# Interface mutations in a minibinder against a PaREP1 domain protein

The starting design is an 89-residue, four-helix minibinder set against a largely helical face of a PaREP1 domain-containing protein from Thermoprotei. Nothing was measured at the bench, and all structures and outcomes here are computed predictions.

Target sequence: MQELPKPWFDLQAYKKTRLLEAKYEAEIAREFLDEGLTRNAAGKAYQAWKALVAGFAVDYRDKLRNLFTGKVKIKGRKVIEKVDWVIAIMPSTALKTVSQVIGGEISLYTNVALLIHQYQYNGPDKEGIVSPYTSDEVAKNDIILLINEIEKILSS

Starting binder sequence: MSEKSEKVRKKLRKYLAFLFQSGGSLATVIILVEKSKMSDEELEEKVEKLKELKDILKKYLKENESTYDYTKVYDVSKYLSKKAKLIIE

A model of the two together, with the target as the first chain:
Amino acid sequence: MQELPKPWFDLQAYKKTRLLEAKYEAEIAREFLDEGLTRNAAGKAYQAWKALVAGFAVDYRDKLRNLFTGKVKIKGRKVIEKVDWVIAIMPSTALKTVSQVIGGEISLYTNVALLIHQYQYNGPDKEGIVSPYTSDEVAKNDIILLINEIEKILSS
Amino acid sequence: MSEKSEKVRKKLRKYLAFLFQSGGSLATVIILVEKSKMSDEELEEKVEKLKELKDILKKYLKENESTYDYTKVYDVSKYLSKKAKLIIE
Repeated sequence: MQELPKPWFDLQAYKKTRLLEAKYEAEIAREFLDEGLTRNAAGKAYQAWKALVAGFAVDYRDKLRNLFTGKVKIKGRKVIEKVDWVIAIMPSTALKTVSQVIGGEISLYTNVALLIHQYQYNGPDKEGIVSPYTSDEVAKNDIILLINEIEKILSS
Repeated sequence: MSEKSEKVRKKLRKYLAFLFQSGGSLATVIILVEKSKMSDEELEEKVEKLKELKDILKKYLKENESTYDYTKVYDVSKYLSKKAKLIIE
């Protein structure tokens, strides 16, 4: 089996793969919305956004290295730089920090992606206490907004 | 590559994106499809098998829309995506 791209093997191949993934996941998110599957669409849109951020993070590796320092152990007792693990996994806890380093529209739309992720997990919050998404329809509008931005960025 | 071969590969990648809930695992399988040396006929056979899994997942999601449970959706998708990976490998 051919070695599959990871940031510690080939950063540019990894970037290409993650951006391609973002494209396909955004297409599926739109299909889920068309089927009325709004919480499933939220999940795909969120994963598309994480893939997009992970791909662009490749170009900011040096800056990110200053924030995600040190090394981590992964499967097979391989030791890699923490920054490469962050780029590869793009954990939800790092998404905001990474997006702020990238900046611009990516930083702003990450806020939308994180709200959508919470909506996927918890559903609408009618009382608006924990989430501004008081109905599926409010969430749907932001999911569409995020999908449109993903498509715009990927077509540039 | 030929237009037909790229069209079949695009369909495979789209069905895989439908089935997977984890971005890291999906990226891996997308590369497997991109680098595959299978014939167009072999790829079309895999498309049909993946479509069956996609249809199963879609039916599950539609039947459980009103009682959505993140953990159950994740578990069903993970199960089906494991089957999809075996089909591609």

Binder helix 1 lies across target Tyr24, Ile28 and Phe32, and the backbone of binder Ala17 and Phe20 hydrogen-bonds to target Lys44. Helix 2 meets target Leu4, Pro5, Thr17, Glu21 and Glu25. Helix 3 places Leu61 against target Phe32, Leu37 and Asn40, and forms salt bridges with target Glu35. Binder Tyr68 and Tyr70 reach target Arg39, Gln120 and Tyr121. Each variant is compared with the baseline, the best design up to that point.

## 1. L32Q/L61F/V73L

Should L32Q/L61F/V73L be adopted, the target is predicted to be held far more weakly. Binder Phe61 keeps the leucine's partners, target Phe32, Leu37 and Asn40. Binder positions 32 and 73 lose their faint contacts with target Leu4 and Asn40, respectively, and binder Tyr68 stops packing against target Gln120. The ring may be too bulky at position 61, but the mutations cannot be separated. The starting design remains the baseline.

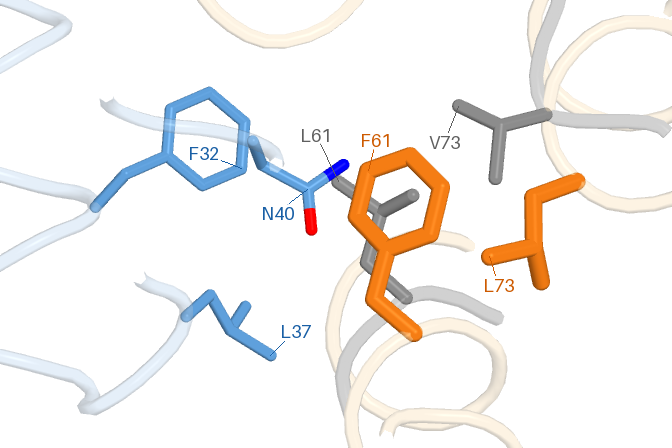
L61F and V73L beside target Phe32, Leu37 and Asn40, with old side chains gray, new ones orange and target residues blue. Dashes in these pictures mark polar contacts in a single prediction; the discussion ignores those that don't recur across predictions.

## 2. A27I/L61M/Y68W

For A27I/L61M/Y68W, predicted binding is lower. Binder Ile27, in helix 2, packs against target Leu4, Thr17 and Arg18, which alanine at most grazed. However, binder Met61 loses target Leu37, and Trp68 trades its hold on target Gln120 for contact with Asn40. These losses may outweigh the added packing, and the variant is dropped.

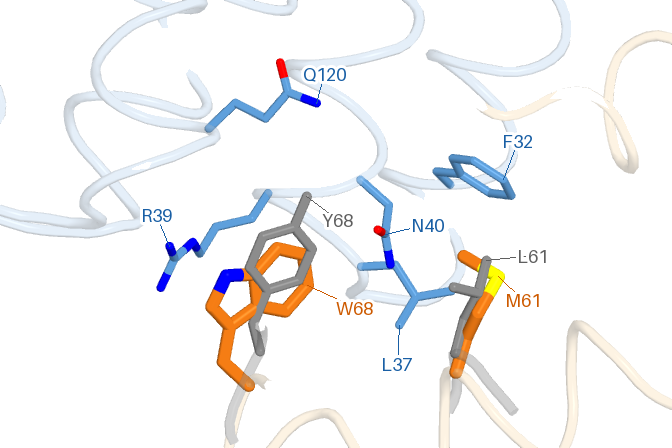
Y68W and L61M with target Phe32, Leu37, Arg39, Asn40 and Gln120.

## 3. E65Q

Status of E65Q: predicted affinity is diminished versus the baseline. This binder loop residue still rests on target Leu37 and adds a backbone hydrogen bond with target Arg39, but the pose shifts. Binder Ala17 moves from target Tyr24 to Ile28, while binder Phe18 and Thr28 lose target Ile28 and Leu4, respectively. New contacts from binder Gln21 and Ile30 apparently do not compensate, so Glu65 stays.

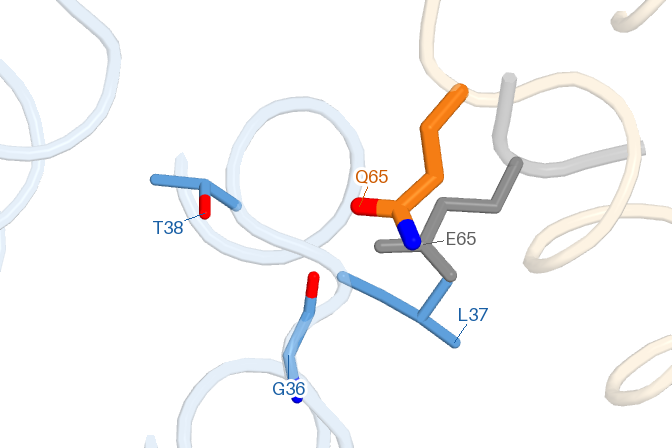
E65Q near target Gly36, Leu37 and Thr38.

## 4. L61D

The L61D variant is expected to be a far weaker binder than the baseline, and it yields no reliable binding pose. Binder Leu61 covers the largely nonpolar patch at target Phe32, Leu37 and Asn40. A short, charged aspartate probably loses that packing and is costly to remove from water. Leucine is retained.

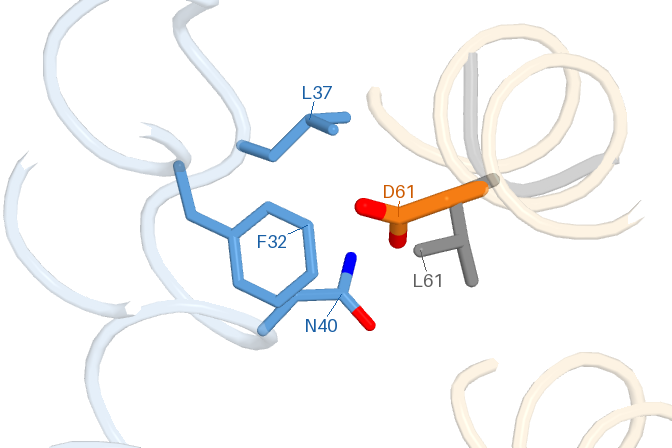
L61D overlaid on the earlier design's pose, with target Phe32, Leu37 and Asn40.

## 5. F18Y

Should F18Y be adopted, the target is expected to be held more tightly. In binder helix 1, Phe18 lay against target Ile28 and Phe32. Tyrosine keeps Phe32, packs against target Glu31 and Glu35, and hydrogen-bonds to Glu35, although binder Lys62 loses its salt bridge to that residue. A ring with a polar tip seems to suit this boundary between nonpolar and acidic surface. F18Y enters the baseline.

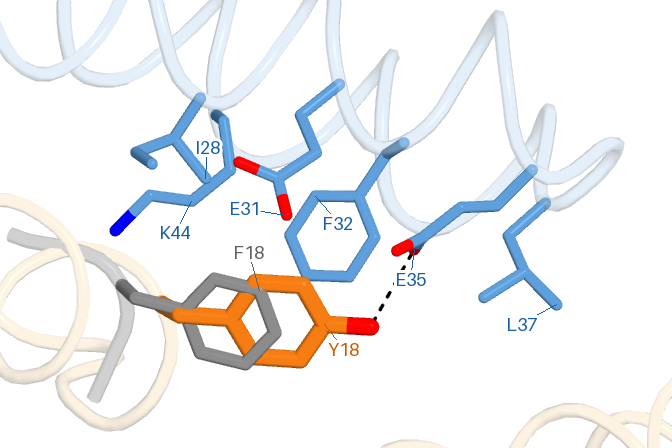
F18Y with target Ile28, Glu31, Phe32 and Glu35.

## 6. R13A/Y18H/Y68D

For R13A/Y18H/Y68D, modelled binding is lower. Binder Ala13 still touches target Tyr24 but lacks arginine's hydrogen bond. Binder His18 packs against target Ile28 and Phe32 and hydrogen-bonds to Glu31 instead of Glu35, while binder Asp68 leaves target Arg39. The smaller side chains may cover too little surface, despite new contacts from binder Lys58 and Glu65. None of the mutations is kept.

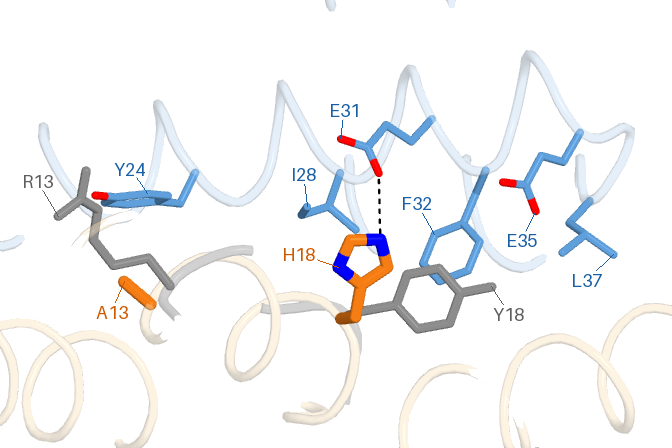
Y18H and R13A with target Tyr24, Ile28, Glu31, Phe32 and Glu35.

## 7. K14R/Y18F/K85T

Status of K14R/Y18F/K85T: predicted affinity is roughly retained. Binder position 14 exchanges packing on target Ile28 for a salt bridge with Glu27. Binder Phe18 loses the hydrogen bond to target Glu35, whose salt bridge with binder Lys62 returns. Binder position 85 has no lasting contact as either residue. Arg14 may offset the loss of the tyrosine, though it is not tested alone. The baseline is unchanged.

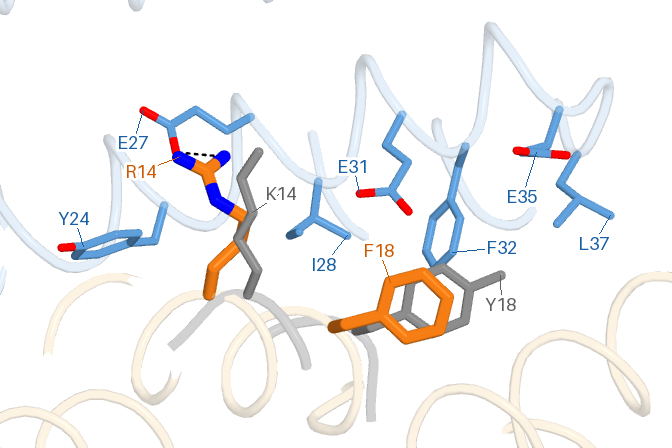
Y18F and K14R with target Glu27, Ile28, Glu31, Phe32 and Glu35.

## 8. Y68F

The Y68F variant is predicted to bind about as well as the baseline. Either ring in this binder loop packs against target Arg39, suggesting that the hydroxyl adds little. Tyr68 stays.

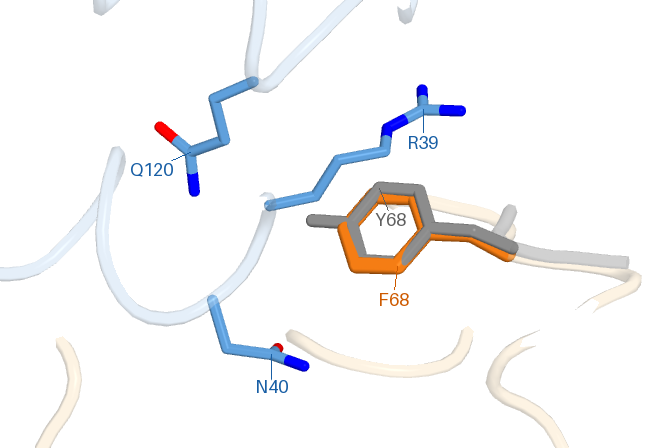
Y68F with target Arg39, Asn40 and Gln120.

## 9. L26V

Should L26V be adopted, the modelled hold on the target weakens. Binder Val26 keeps target Glu25 and adds Glu21. Elsewhere, binder Tyr70 replaces Tyr68 against target Arg39, among other rearrangements. The contacts do not explain the decline, although valine generally favors helices less than leucine does and may unsettle helix 2. Leu26 is retained.

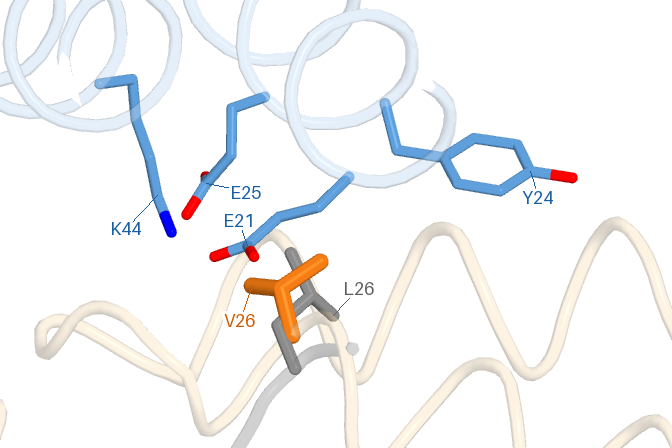
L26V with target Glu21, Tyr24, Glu25 and Lys44.

## 10. L61Q

For L61Q, predicted binding is much lower, and no dependable pose emerges. Glutamine is uncharged and longer than aspartate, yet it also fares poorly. Polarity itself therefore seems unwelcome against target Phe32 and Leu37, and the binder keeps Leu61.

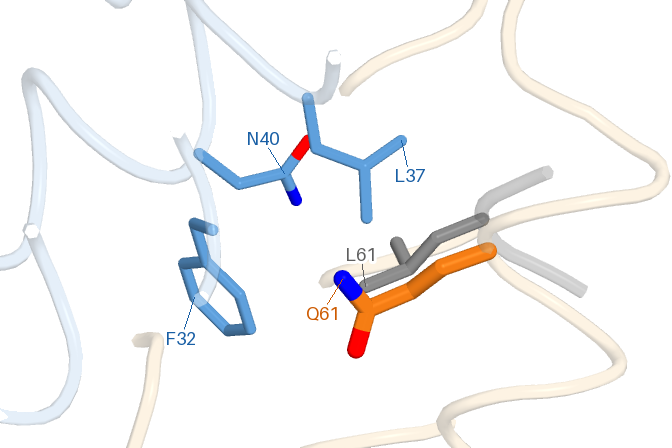
L61Q with target Phe32, Leu37 and Asn40.

## 11. A27R/E34R/L61I

Status of A27R/E34R/L61I: computed affinity is greatly diminished. Binder Arg27 forms a salt bridge with target Glu21 and a hydrogen bond to the backbone of target Ala88, but lies near the like-charged target Arg18. Binder Arg34 packs against target Leu20, and Ile61 keeps the leucine's partners. Binder Ile31 and Tyr68 lose contacts, while Tyr74 gains some. Repulsion at position 27 or the altered branching at 61 could be responsible. The variant is dropped.

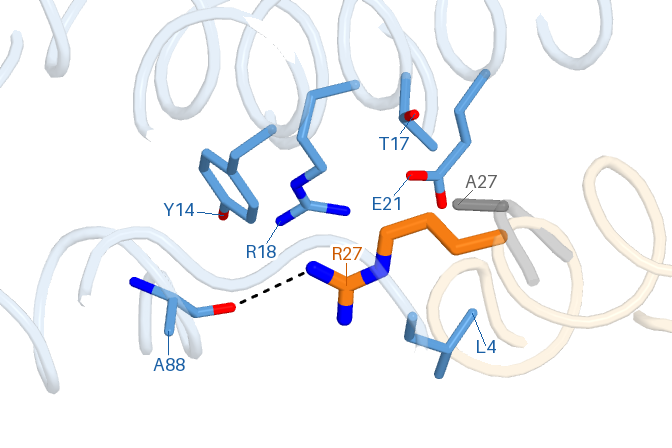
A27R with target Leu4, Thr17, Arg18, Glu21 and Ala88.

## 12. R13M

The R13M variant is predicted to be a stronger binder than the baseline. Methionine in binder helix 1 gives up arginine's hydrogen bond to target Tyr24 but keeps the packing, and binder Lys14 now also touches that ring. A long, uncharged side chain may cover the aromatic surface without the cost of partly burying a charge. R13M joins F18Y in the baseline.

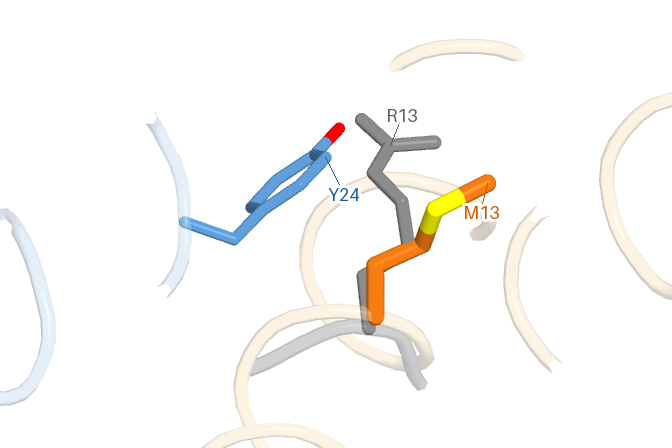
R13M beside target Tyr24.

## 13. K35Q

Should K35Q be adopted, the target is expected to be held about equally tightly. Binder Lys35, in helix 2, touches target Gln2, whereas glutamine finds no regular partner. That peripheral contact appears dispensable. The baseline stands.

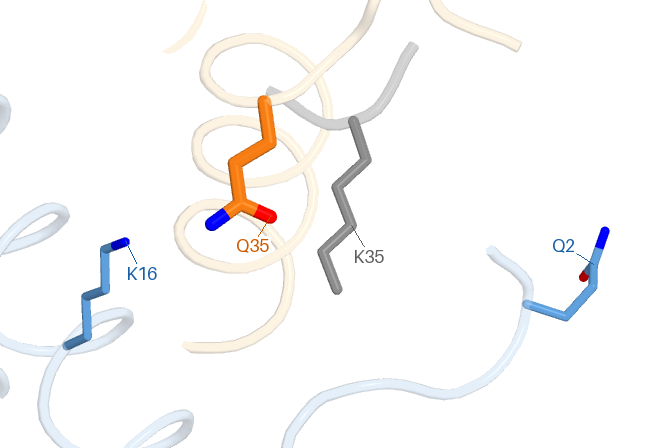
K35Q with target Gln2 and Lys16.

## 14. K35N

For K35N, predicted binding is essentially steady. The shorter asparagine also loses target Gln2, again suggesting that binder position 35 contributes little. Lysine stays.

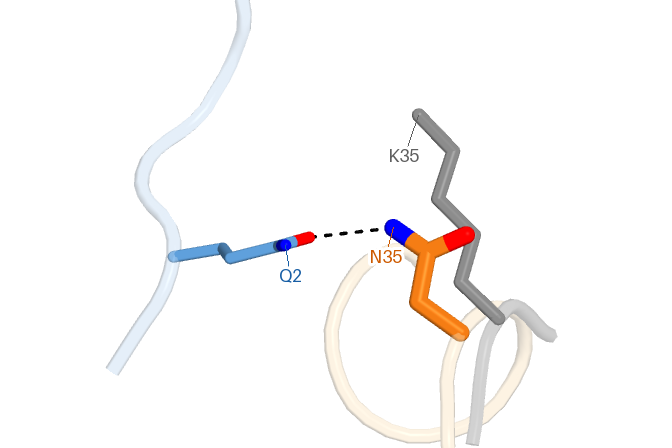
K35N with target Gln2.

## 15. Y68N

Status of Y68N: modelled affinity is about the same as the baseline's. Binder Asn68 leaves target Arg39 and Gln120, and binder Ala17, Leu61 and Glu65 also lose some packing. Binder Tyr70 takes up contact with Arg39, which may explain why a ring at position 68 is not required. The mutation is not carried forward.

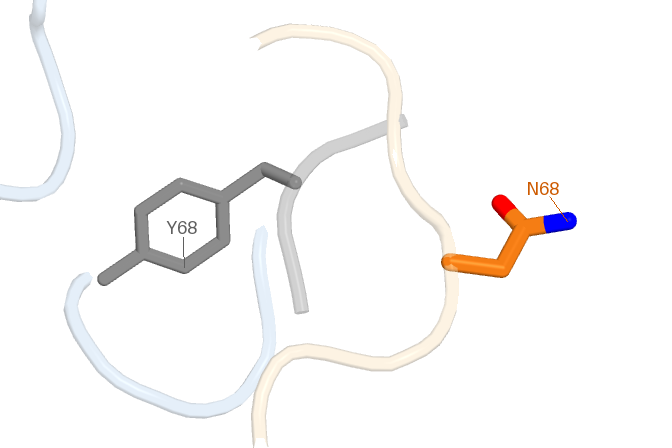
Y68N with the old binder overlaid on the new pose, and no target residue near enough to draw.

## 16. K14W/E34Y/K62L

The K14W/E34Y/K62L variant is computed to be a stronger binder than the baseline. Binder Trp14 packs against target Ile28 and Glu31, where lysine touched Tyr24 and Ile28. Binder Tyr34 packs against target Leu20, which glutamate only brushed, and hydrogen-bonds to target Tyr24. Binder Leu62 keeps target Leu37 but lacks lysine's hydrogen bond to the Glu35 backbone. Binder Ile30 gains target Tyr24, while Ile31 and Lys35 lose contacts. Fuller nonpolar coverage is a plausible cause, though no single mutation can be credited. All three enter the baseline.

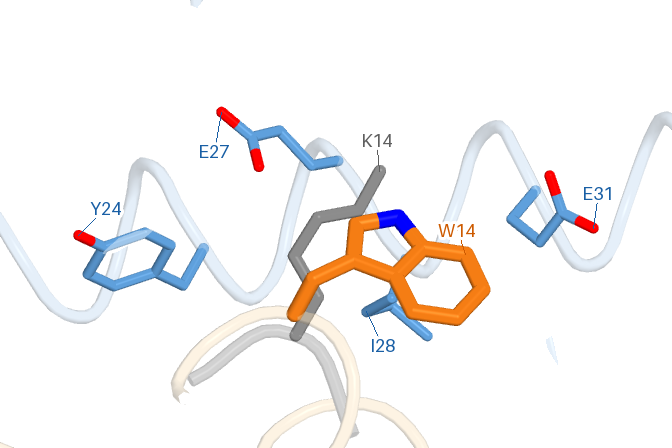
K14W with target Tyr24, Glu27, Ile28 and Glu31.

## 17. G23I/A27S/E65H

Should G23I/A27S/E65H be adopted, the target is predicted to be held more weakly. Binder loop position 23 has no lasting contact before or after, and binder Ser27 packs against target Leu4. Binder His65 keeps target Leu37 and removes a like-charge pairing with target Asp136. However, binder Ile30 loses target Tyr24, and binder Tyr68 loses its hydrogen bond to target Gln120. Replacing a flexible glycine may strain the loop, but the cause is unresolved. The variant is dropped.

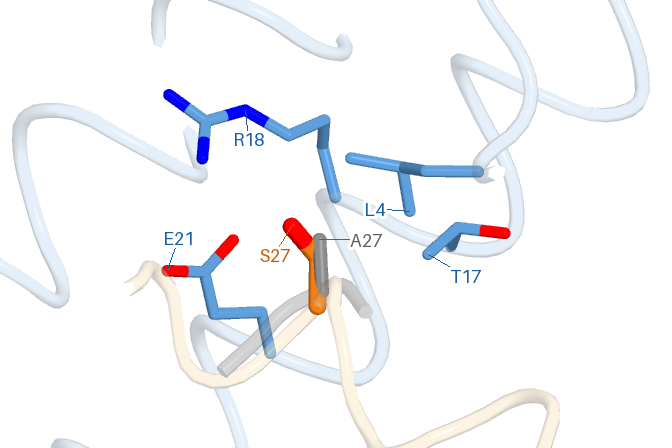
A27S with target Leu4, Thr17, Arg18 and Glu21.

## Final design

The best design is variant 16, which carries R13M/K14W/F18Y/E34Y/K62L. It is predicted to bind far more strongly than the starting design, with a confidently modelled interface.

Final binder sequence: MSEKSEKVRKKLMWYLAYLFQSGGSLATVIILVYKSKMSDEELEEKVEKLKELKDILKKYLLENESTYDYTKVYDVSKYLSKKAKLIIE

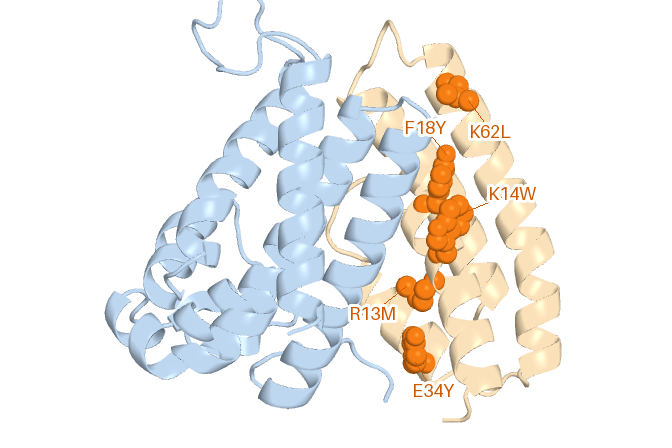
The final complex, with the target pale blue, the binder pale orange and side chains that differ from the start as orange spheres.

## What the target favors

The predictions favor leucine at binder position 61, against target Phe32, Leu37 and Asn40. Polar replacements are strongly disfavored there, and phenylalanine, methionine and isoleucine appear only in weaker combinations. At binder position 18 they favor tyrosine, which spans target Phe32 and Glu35, and at 13 methionine against target Tyr24. Binder Trp14, Tyr34 and Leu62 are favored as a set, extending coverage over target Ile28, Leu20 and Leu37.

The predictions also support keeping binder Leu26 and Glu65. Alanine is the cautious choice at 27, although its replacements are never tested alone. Binder positions 35 and 68 tolerate the single mutations tried. Overall, the modelled interface favors well-fitted nonpolar and aromatic side chains with hydrogen bonds at their edges, and disfavors polar groups at its hydrophobic center.